# Editing a nanobody against a Vibrionaceae short-chain dehydrogenase

The target is a short-chain dehydrogenase from the bacterial family Vibrionaceae, possibly one domain of a larger protein. The site combines helices, loops and a little strand, with both greasy and acidic patches.

Target sequence: MKILIIGASKGLGFYLSHHFQDAEVYTISRIKIDSEGINAYQVDVSPDKNPDYSFLHGVKFDLIVYLASLWGESAQLKTSELVNFLNVGPIGYLNVINELIDMGSVNEKCKIVSIGSTAEISESRQYPAFKISKKLLNEISKNLQSIHKNLNFTHFTMGGIGEGRIENSSVAQIINNIISLDENTVVSHITLKSNDDV

Starting nanobody (VHH): QVKLQESGGGLVQPGESLTLSCAVSVRNLDEYLLGWYRQAPGKQREMVASILLGTYRKYLDSVKGRFTVSRDNTKNTVKLQMNSLKPEDTAIYYCNAIFFGLDSDEHYWGQGTQVTVSS

On the target, a helix presents L12, F14, Y15, H18 and H19. A second stretch runs from hydrophobic M158 and I161 through polar E163, E167, N168 and S169, while S69, W71, F130 and K134 make another patch.

Every structure and binding effect described here is computed rather than measured. Numbering is sequential along each chain, with no antibody scheme. All edits are in the binder, and each mutant is compared with the parent sequence, meaning the best design so far.

## 1. E31F/K58Y/D105S

In the binder's CDR1 loop, E31 hydrogen-bonds to target N168 and S169. K58 in CDR2 grazes target D34, and D105 in CDR3 grazes K10 and G11. What does E31F/K58Y/D105S do to binding?

Prediction: It greatly impairs binding.

No reliable complex emerges. Phenylalanine cannot make glutamate's side-chain hydrogen bonds, a plausible cost, though the other edits may contribute.

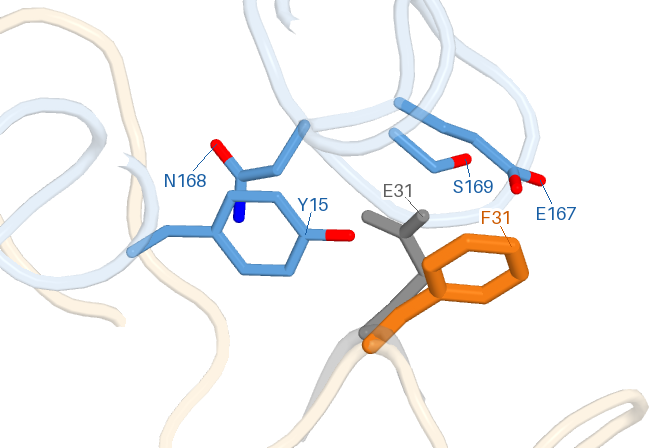
E31F near target Y15, E167, N168 and S169, with the old side chain gray, the new one orange and target residues blue. Throughout, dashed lines are the polar contacts of just the one model drawn; the text follows the consensus of the predictions, so the two can differ.

## 2. L53V/F100Q

Binder L53 in CDR2 rests against target Y15 and H18. F100 in CDR3 covers target G11 and F14, and its backbone hydrogen-bonds to N168. Does L53V/F100Q weaken binding?

Prediction: Yes, severely.

The binder cannot be placed with confidence. A shorter side chain at 53 and a polar one at 100 probably cover the target helix less well.

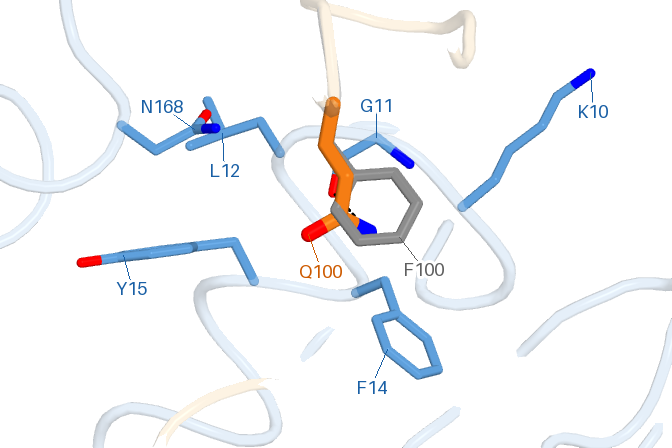
F100Q among target G11, L12, F14, Y15 and N168.

## 3. E31P/E106S/Y108L

Binder E31 bonds to target N168 and S169 despite sitting near like-charged E167. In CDR3, E106 and Y108 only brush target E163. Is binding increased, decreased or unchanged by E31P/E106S/Y108L?

Prediction: Sharply decreased.

No convincing pose is found. Proline removes the possible repulsion, but it also removes the hydrogen-bonding side chain and constrains the backbone, which may cost more.

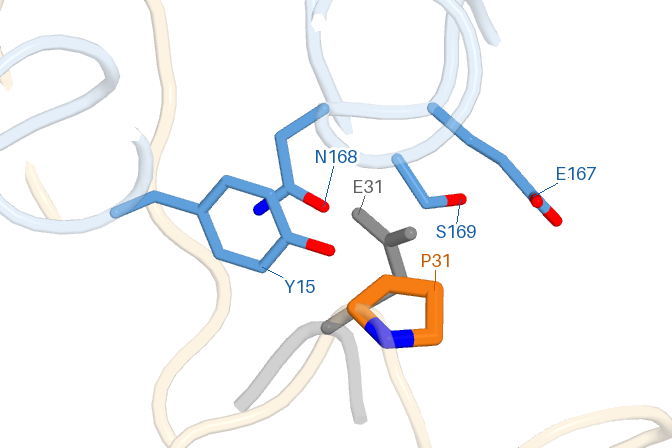
E31P beside target Y15, E167, N168 and S169.

## 4. V26L/E31P

Here the same replacement of E31 accompanies an edit to CDR1's V26, which skims target E163. Does the V26L/E31P mutant hold the target more tightly?

Prediction: Seemingly not; its grip loosens greatly.

Placement is again uncertain. Suspicion falls on the shared E31P edit, although it has not been tested alone.

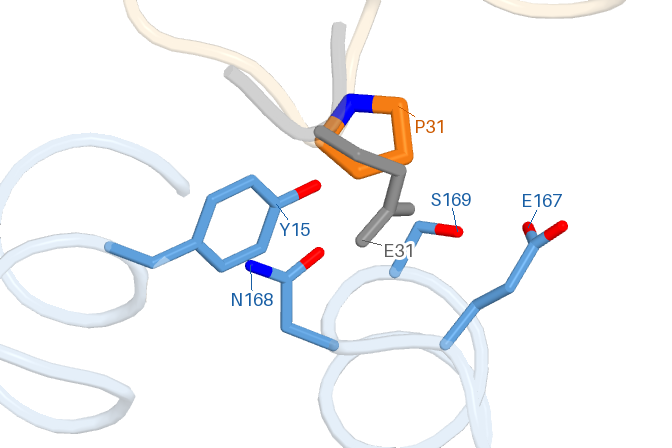
E31P with target Y15 and the E167 to S169 segment.

## 5. D30G/E31Y/F99W

Binder D30, next to the hydrogen-bonding E31, lightly touches target Y15. F99 in CDR3 lies along target I161, G162 and E163. What verdict does D30G/E31Y/F99W earn?

Prediction: Unfavourable; binding goes far down.

There is no dependable pose to inspect. Losing E31's bonds is again a candidate explanation, as are glycine's flexibility and tryptophan's bulk.

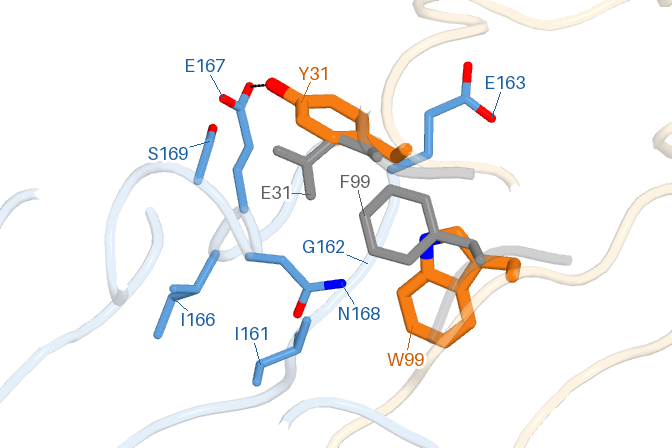
E31Y and F99W near target I161, G162, E163, N168 and S169.

## 6. F99Y/D103Y

In CDR3, F99 lies on the target's I161 to E163 loop, and D103 touches target W71. Is it true that F99Y/D103Y would leave binding unaffected?

Prediction: No, binding would rise.

Y99 keeps its packing and adds a hydrogen bond to the backbone of target G162. Y103 reaches target S69, W71 and F130 and hydrogen-bonds to K134. Binder F100 and L102 also gain contact with target Y15 and L12 respectively, while framework V2 leaves target E163.

Tyrosine plausibly suits both spots by pairing a ring with a hydroxyl, but the credit cannot be divided. This mutant becomes the parent sequence.

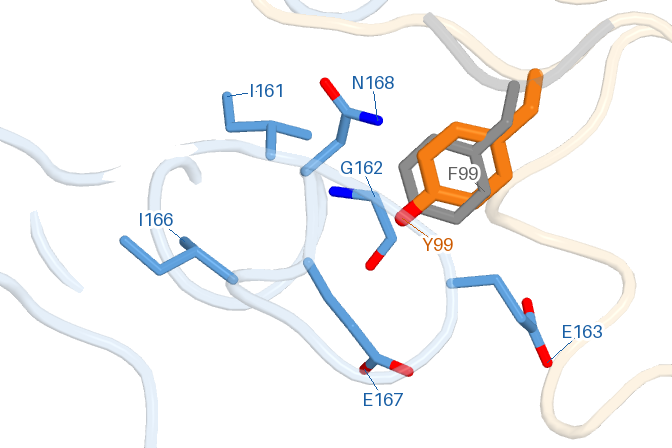
F99Y alongside target I161, G162, E163 and I166.

## 7. L52P/S104F

Binder L52 in CDR2 sits against target F14 and H18, while S104 in CDR3 just reaches G11. What does L52P/S104F do to binding?

Prediction: It impairs binding severely.

P52 has no lasting contact with the target, and F104 only skims target K10, G11 and W71. Binder T55 and Y56 lose packing too, suggesting that proline disturbs CDR2. New contacts with target E163 apparently do not compensate.

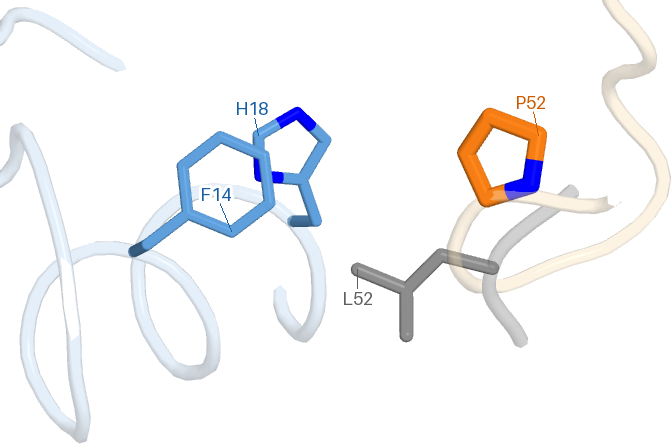
L52P opposite target F14 and H18.

## 8. Y32R/Y56W/F100Y

Y32 in CDR1 hydrogen-bonds to target E163, Y56 in CDR2 meets target H18 and S35, and F100 covers target G11, F14 and Y15. Does Y32R/Y56W/F100Y weaken binding?

Prediction: Yes, by a wide margin.

No trustworthy complex appears, so the cause is unclear. Arginine could in principle pair with E163, but the enlarged aromatics may fit poorly against the helix.

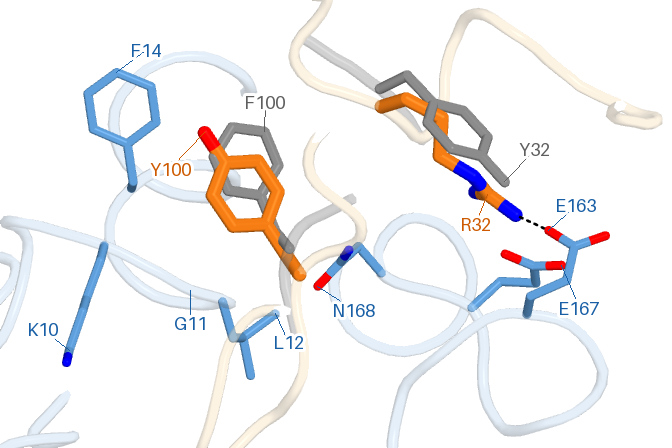
F100Y and Y32R with target G11, F14, E163 and N168.

## 9. R27H/G101Q/Y103L

R27 in CDR1 forms a salt bridge with target E167, and G101 in CDR3 bonds backbone to backbone with target L12. Y103 occupies the target's W71 patch. Is binding increased, decreased or unchanged by R27H/G101Q/Y103L?

Prediction: Roughly unchanged.

H27 hydrogen-bonds to target E163, and Q101 keeps the backbone bond. L103 retains only target S69, while binder D105 gains contact with K10. Either the lost interactions are dispensable or the gains offset them. The parent sequence stays.

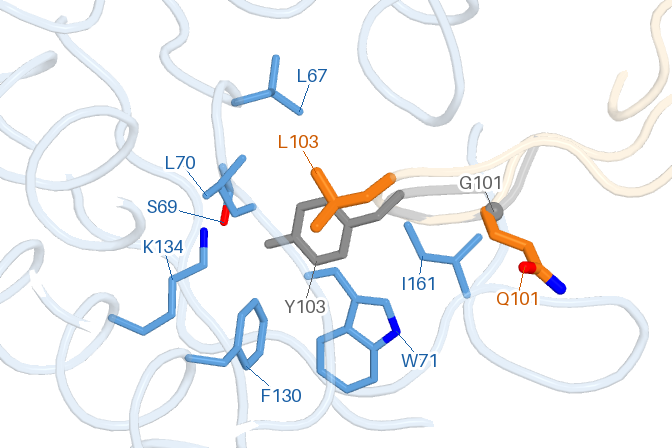
Y103L and G101Q near target S69, W71, F130 and K134.

## 10. R27H/L102W

Besides its salt bridge, binder R27 bonds through its backbone to target E163. L102 in CDR3 nestles against target L12 and I161. Does the R27H/L102W mutant hold on more tightly?

Prediction: Seemingly not; its grip loosens.

H27 merely grazes target E167. W102 reaches target I115, M158, G160 and I161, with a backbone bond to I161, but binder G101 loses its bond to L12, and F100 and Y103 lose some packing. The large ring may dislodge its neighbours, though R27H could contribute.

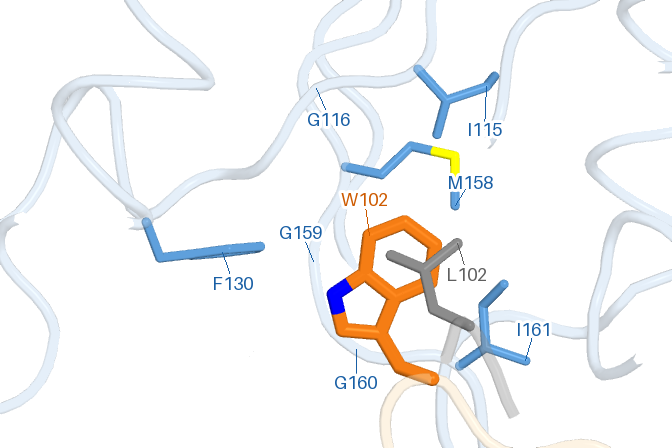
L102W among target I115, M158, G160 and I161.

## 11. L53V/L102Y/Y103T

Binder L53 touches target Y15 and H18, L102 touches target L12 and I161, and Y103 spans the W71 patch. What is the verdict on L53V/L102Y/Y103T?

Prediction: Unfavourable; binding falls steeply.

Y102 packs widely and hydrogen-bonds to target K134 and the backbone of I115 and G116. However, V53 hardly reaches the helix, and T103 keeps target W71 and F130 but loses S69 and K134. The losses seem to outweigh the new contacts.

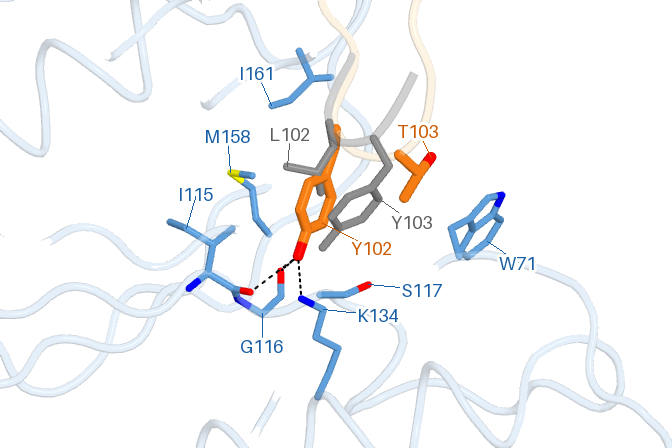
L102Y and Y103T with target W71, I115, G116, K134 and M158.

## 12. L52T/F100R

Binder L52 and F100 both lean on target F14, with L52 also meeting H18 and F100 meeting G11 and Y15. Is it true that L52T/F100R would leave binding unaffected?

Prediction: No, binding would drop dramatically.

The mutant finds no credible pose. Polar threonine and charged arginine are probably poor partners for this aromatic surface.

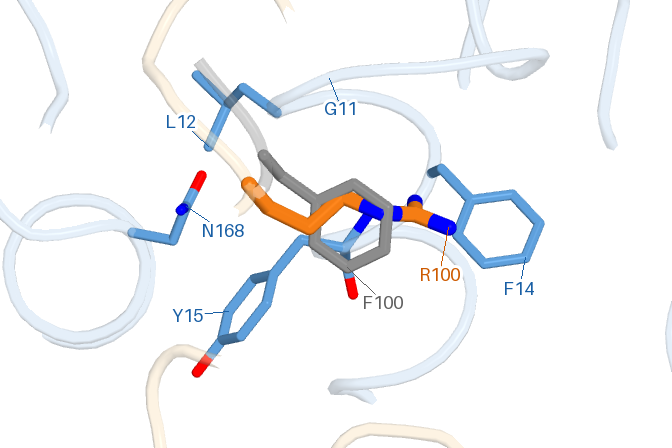
F100R, laid onto the earlier design's pose, near target G11, F14, Y15 and N168.

## 13. R27Y/L53F/G101L

Binder R27 pairs with target E167, L53 rests on target Y15 and H18, and G101 bonds to the backbone of target L12. What does R27Y/L53F/G101L do to binding?

Prediction: It enhances binding.

F53 extends its packing to target H19, L101 preserves the backbone bond, and Y27 only brushes E167. Binder L102 gains target M158 and its own backbone bond to L12. Binder K58 settles against target D34, while Y99 loses I161.

Better coverage of the helix is a reasonable explanation, though no edit is isolated. This mutant becomes the parent sequence.

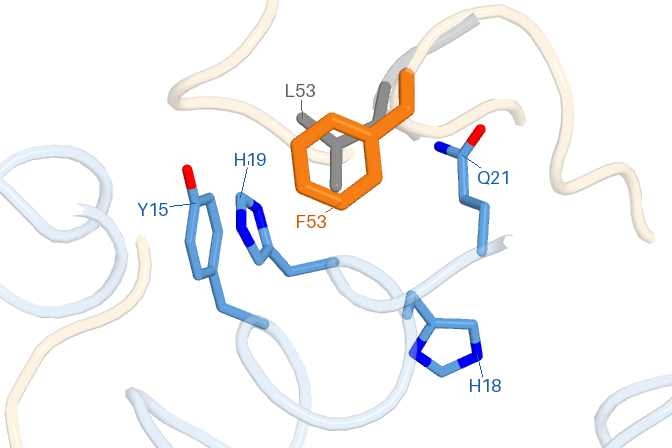
L53F beside target Y15, H18, H19 and Q21.

## 14. L33Q/Y56T

L33 in CDR1 makes glancing contact with target F14, while binder Y56 lies against F14, H18 and S35. Does L33Q/Y56T weaken binding?

Prediction: Yes, greatly.

The binder's position is unresolved. Threonine may be too short to replace the ring, and glutamine may unsettle CDR1.

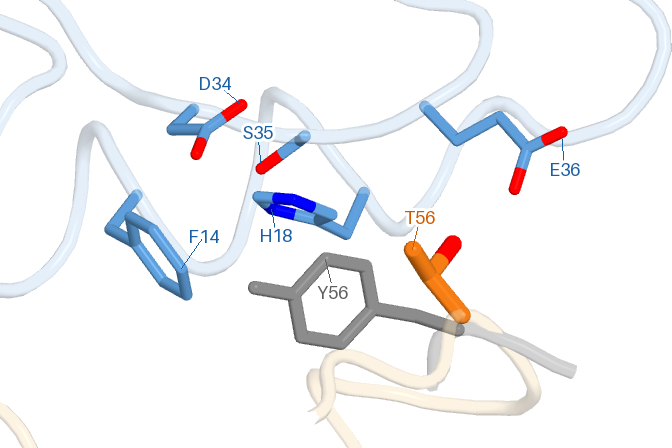
Y56T, laid onto the earlier design's pose, near target F14, H18, D34 and S35.

## 15. F53L/Y56H

Binder F53 covers target Y15, H18 and H19, and Y56 meets target F14, H18 and S35. Is binding increased, decreased or unchanged by F53L/Y56H?

Prediction: Greatly decreased.

The pose shifts, neither new residue keeps steady contact, and binder L102 loses target M158. Leucine served at 53 in earlier parent sequences, so the trouble may lie in shrinking both side chains in this background.

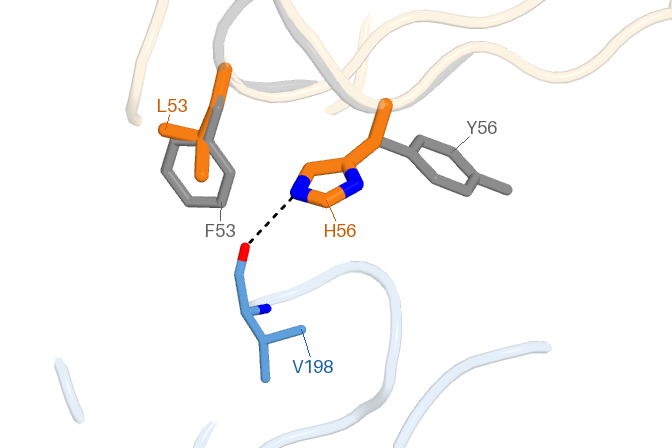
Y56H and F53L with target V198, the old binder laid onto the new pose.

## 16. L52F/T55V/Y56H

Binder L52 and Y56 share target F14 and H18, while T55 in the same loop hydrogen-bonds to target Q21. Does the L52F/T55V/Y56H mutant hold the target more tightly?

Prediction: Seemingly not; its grip stays similar.

F52 adds target Y15, V55 touches Q21 without the hydrogen bond, and H56 rests on H18 and bonds to its backbone. Binder L102 loses target M158. Histidine thus seems tolerable at 56, perhaps because F52 and F53 cover the helix. The parent sequence stays.

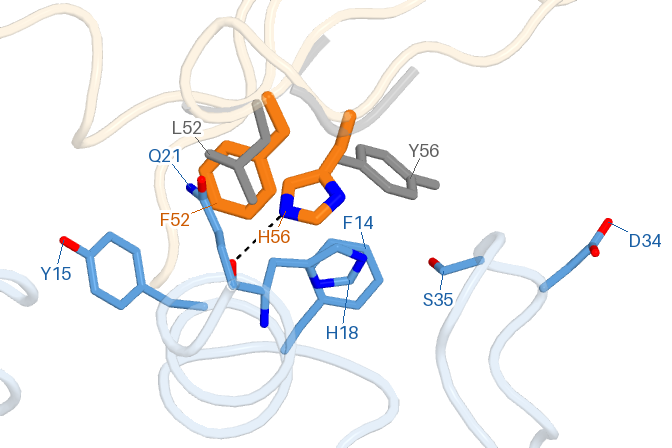
Y56H and L52F near target F14, Y15, H18, Q21 and S35.

## What this target wants from a binder

The best design is mutant 13, carrying R27Y/L53F/F99Y/G101L/D103Y relative to the start. It is predicted to bind far better than the starting nanobody, with a confidently modelled interface.

Final sequence: QVKLQESGGGLVQPGESLTLSCAVSVYNLDEYLLGWYRQAPGKQREMVASILFGTYRKYLDSVKGRFTVSRDNTKNTVKLQMNSLKPEDTAIYYCNAIYFLLYSDEHYWGQGTQVTVSS

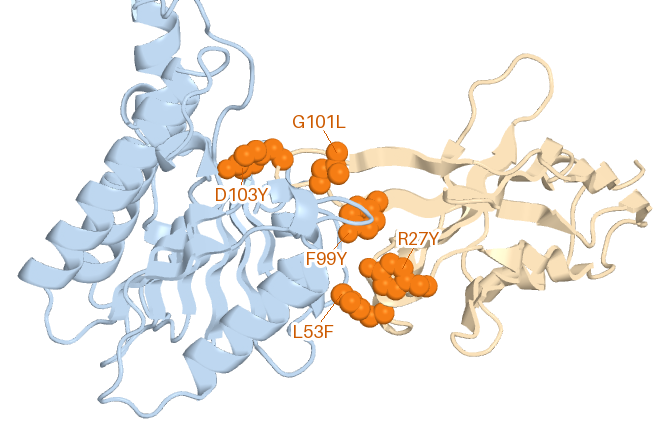
The whole final complex, with the target pale blue, the binder pale orange and side chains that differ from the start as orange spheres.

The predictions favour generous hydrophobic cover over the target's F14, Y15 and H18 helix. On the binder, that means leucine or phenylalanine at 52, phenylalanine at 53 and 100, and tyrosine at 56, or histidine in suitable company.

Along the target's polar stretch, they favour hydrogen-bonding side chains: binder E31 for N168 and S169, Y32 for E163, and Y99 for G162. The salt bridge from binder position 27 appears optional.

In CDR3, binder positions 101 and 102 bond to the backbone of target L12. Position 101 accepts varied side chains, whereas 102 fares best as leucine. Tyrosine at 103 covers the target's W71 patch most fully, although a mutant with leucine there holds level.

The predictions argue against replacing E31 or F100, putting proline or threonine at 52, shrinking 53 to valine or 56 to threonine, and placing large aromatics at 102. Because every mutant combines edits, these preferences for individual positions remain inferences.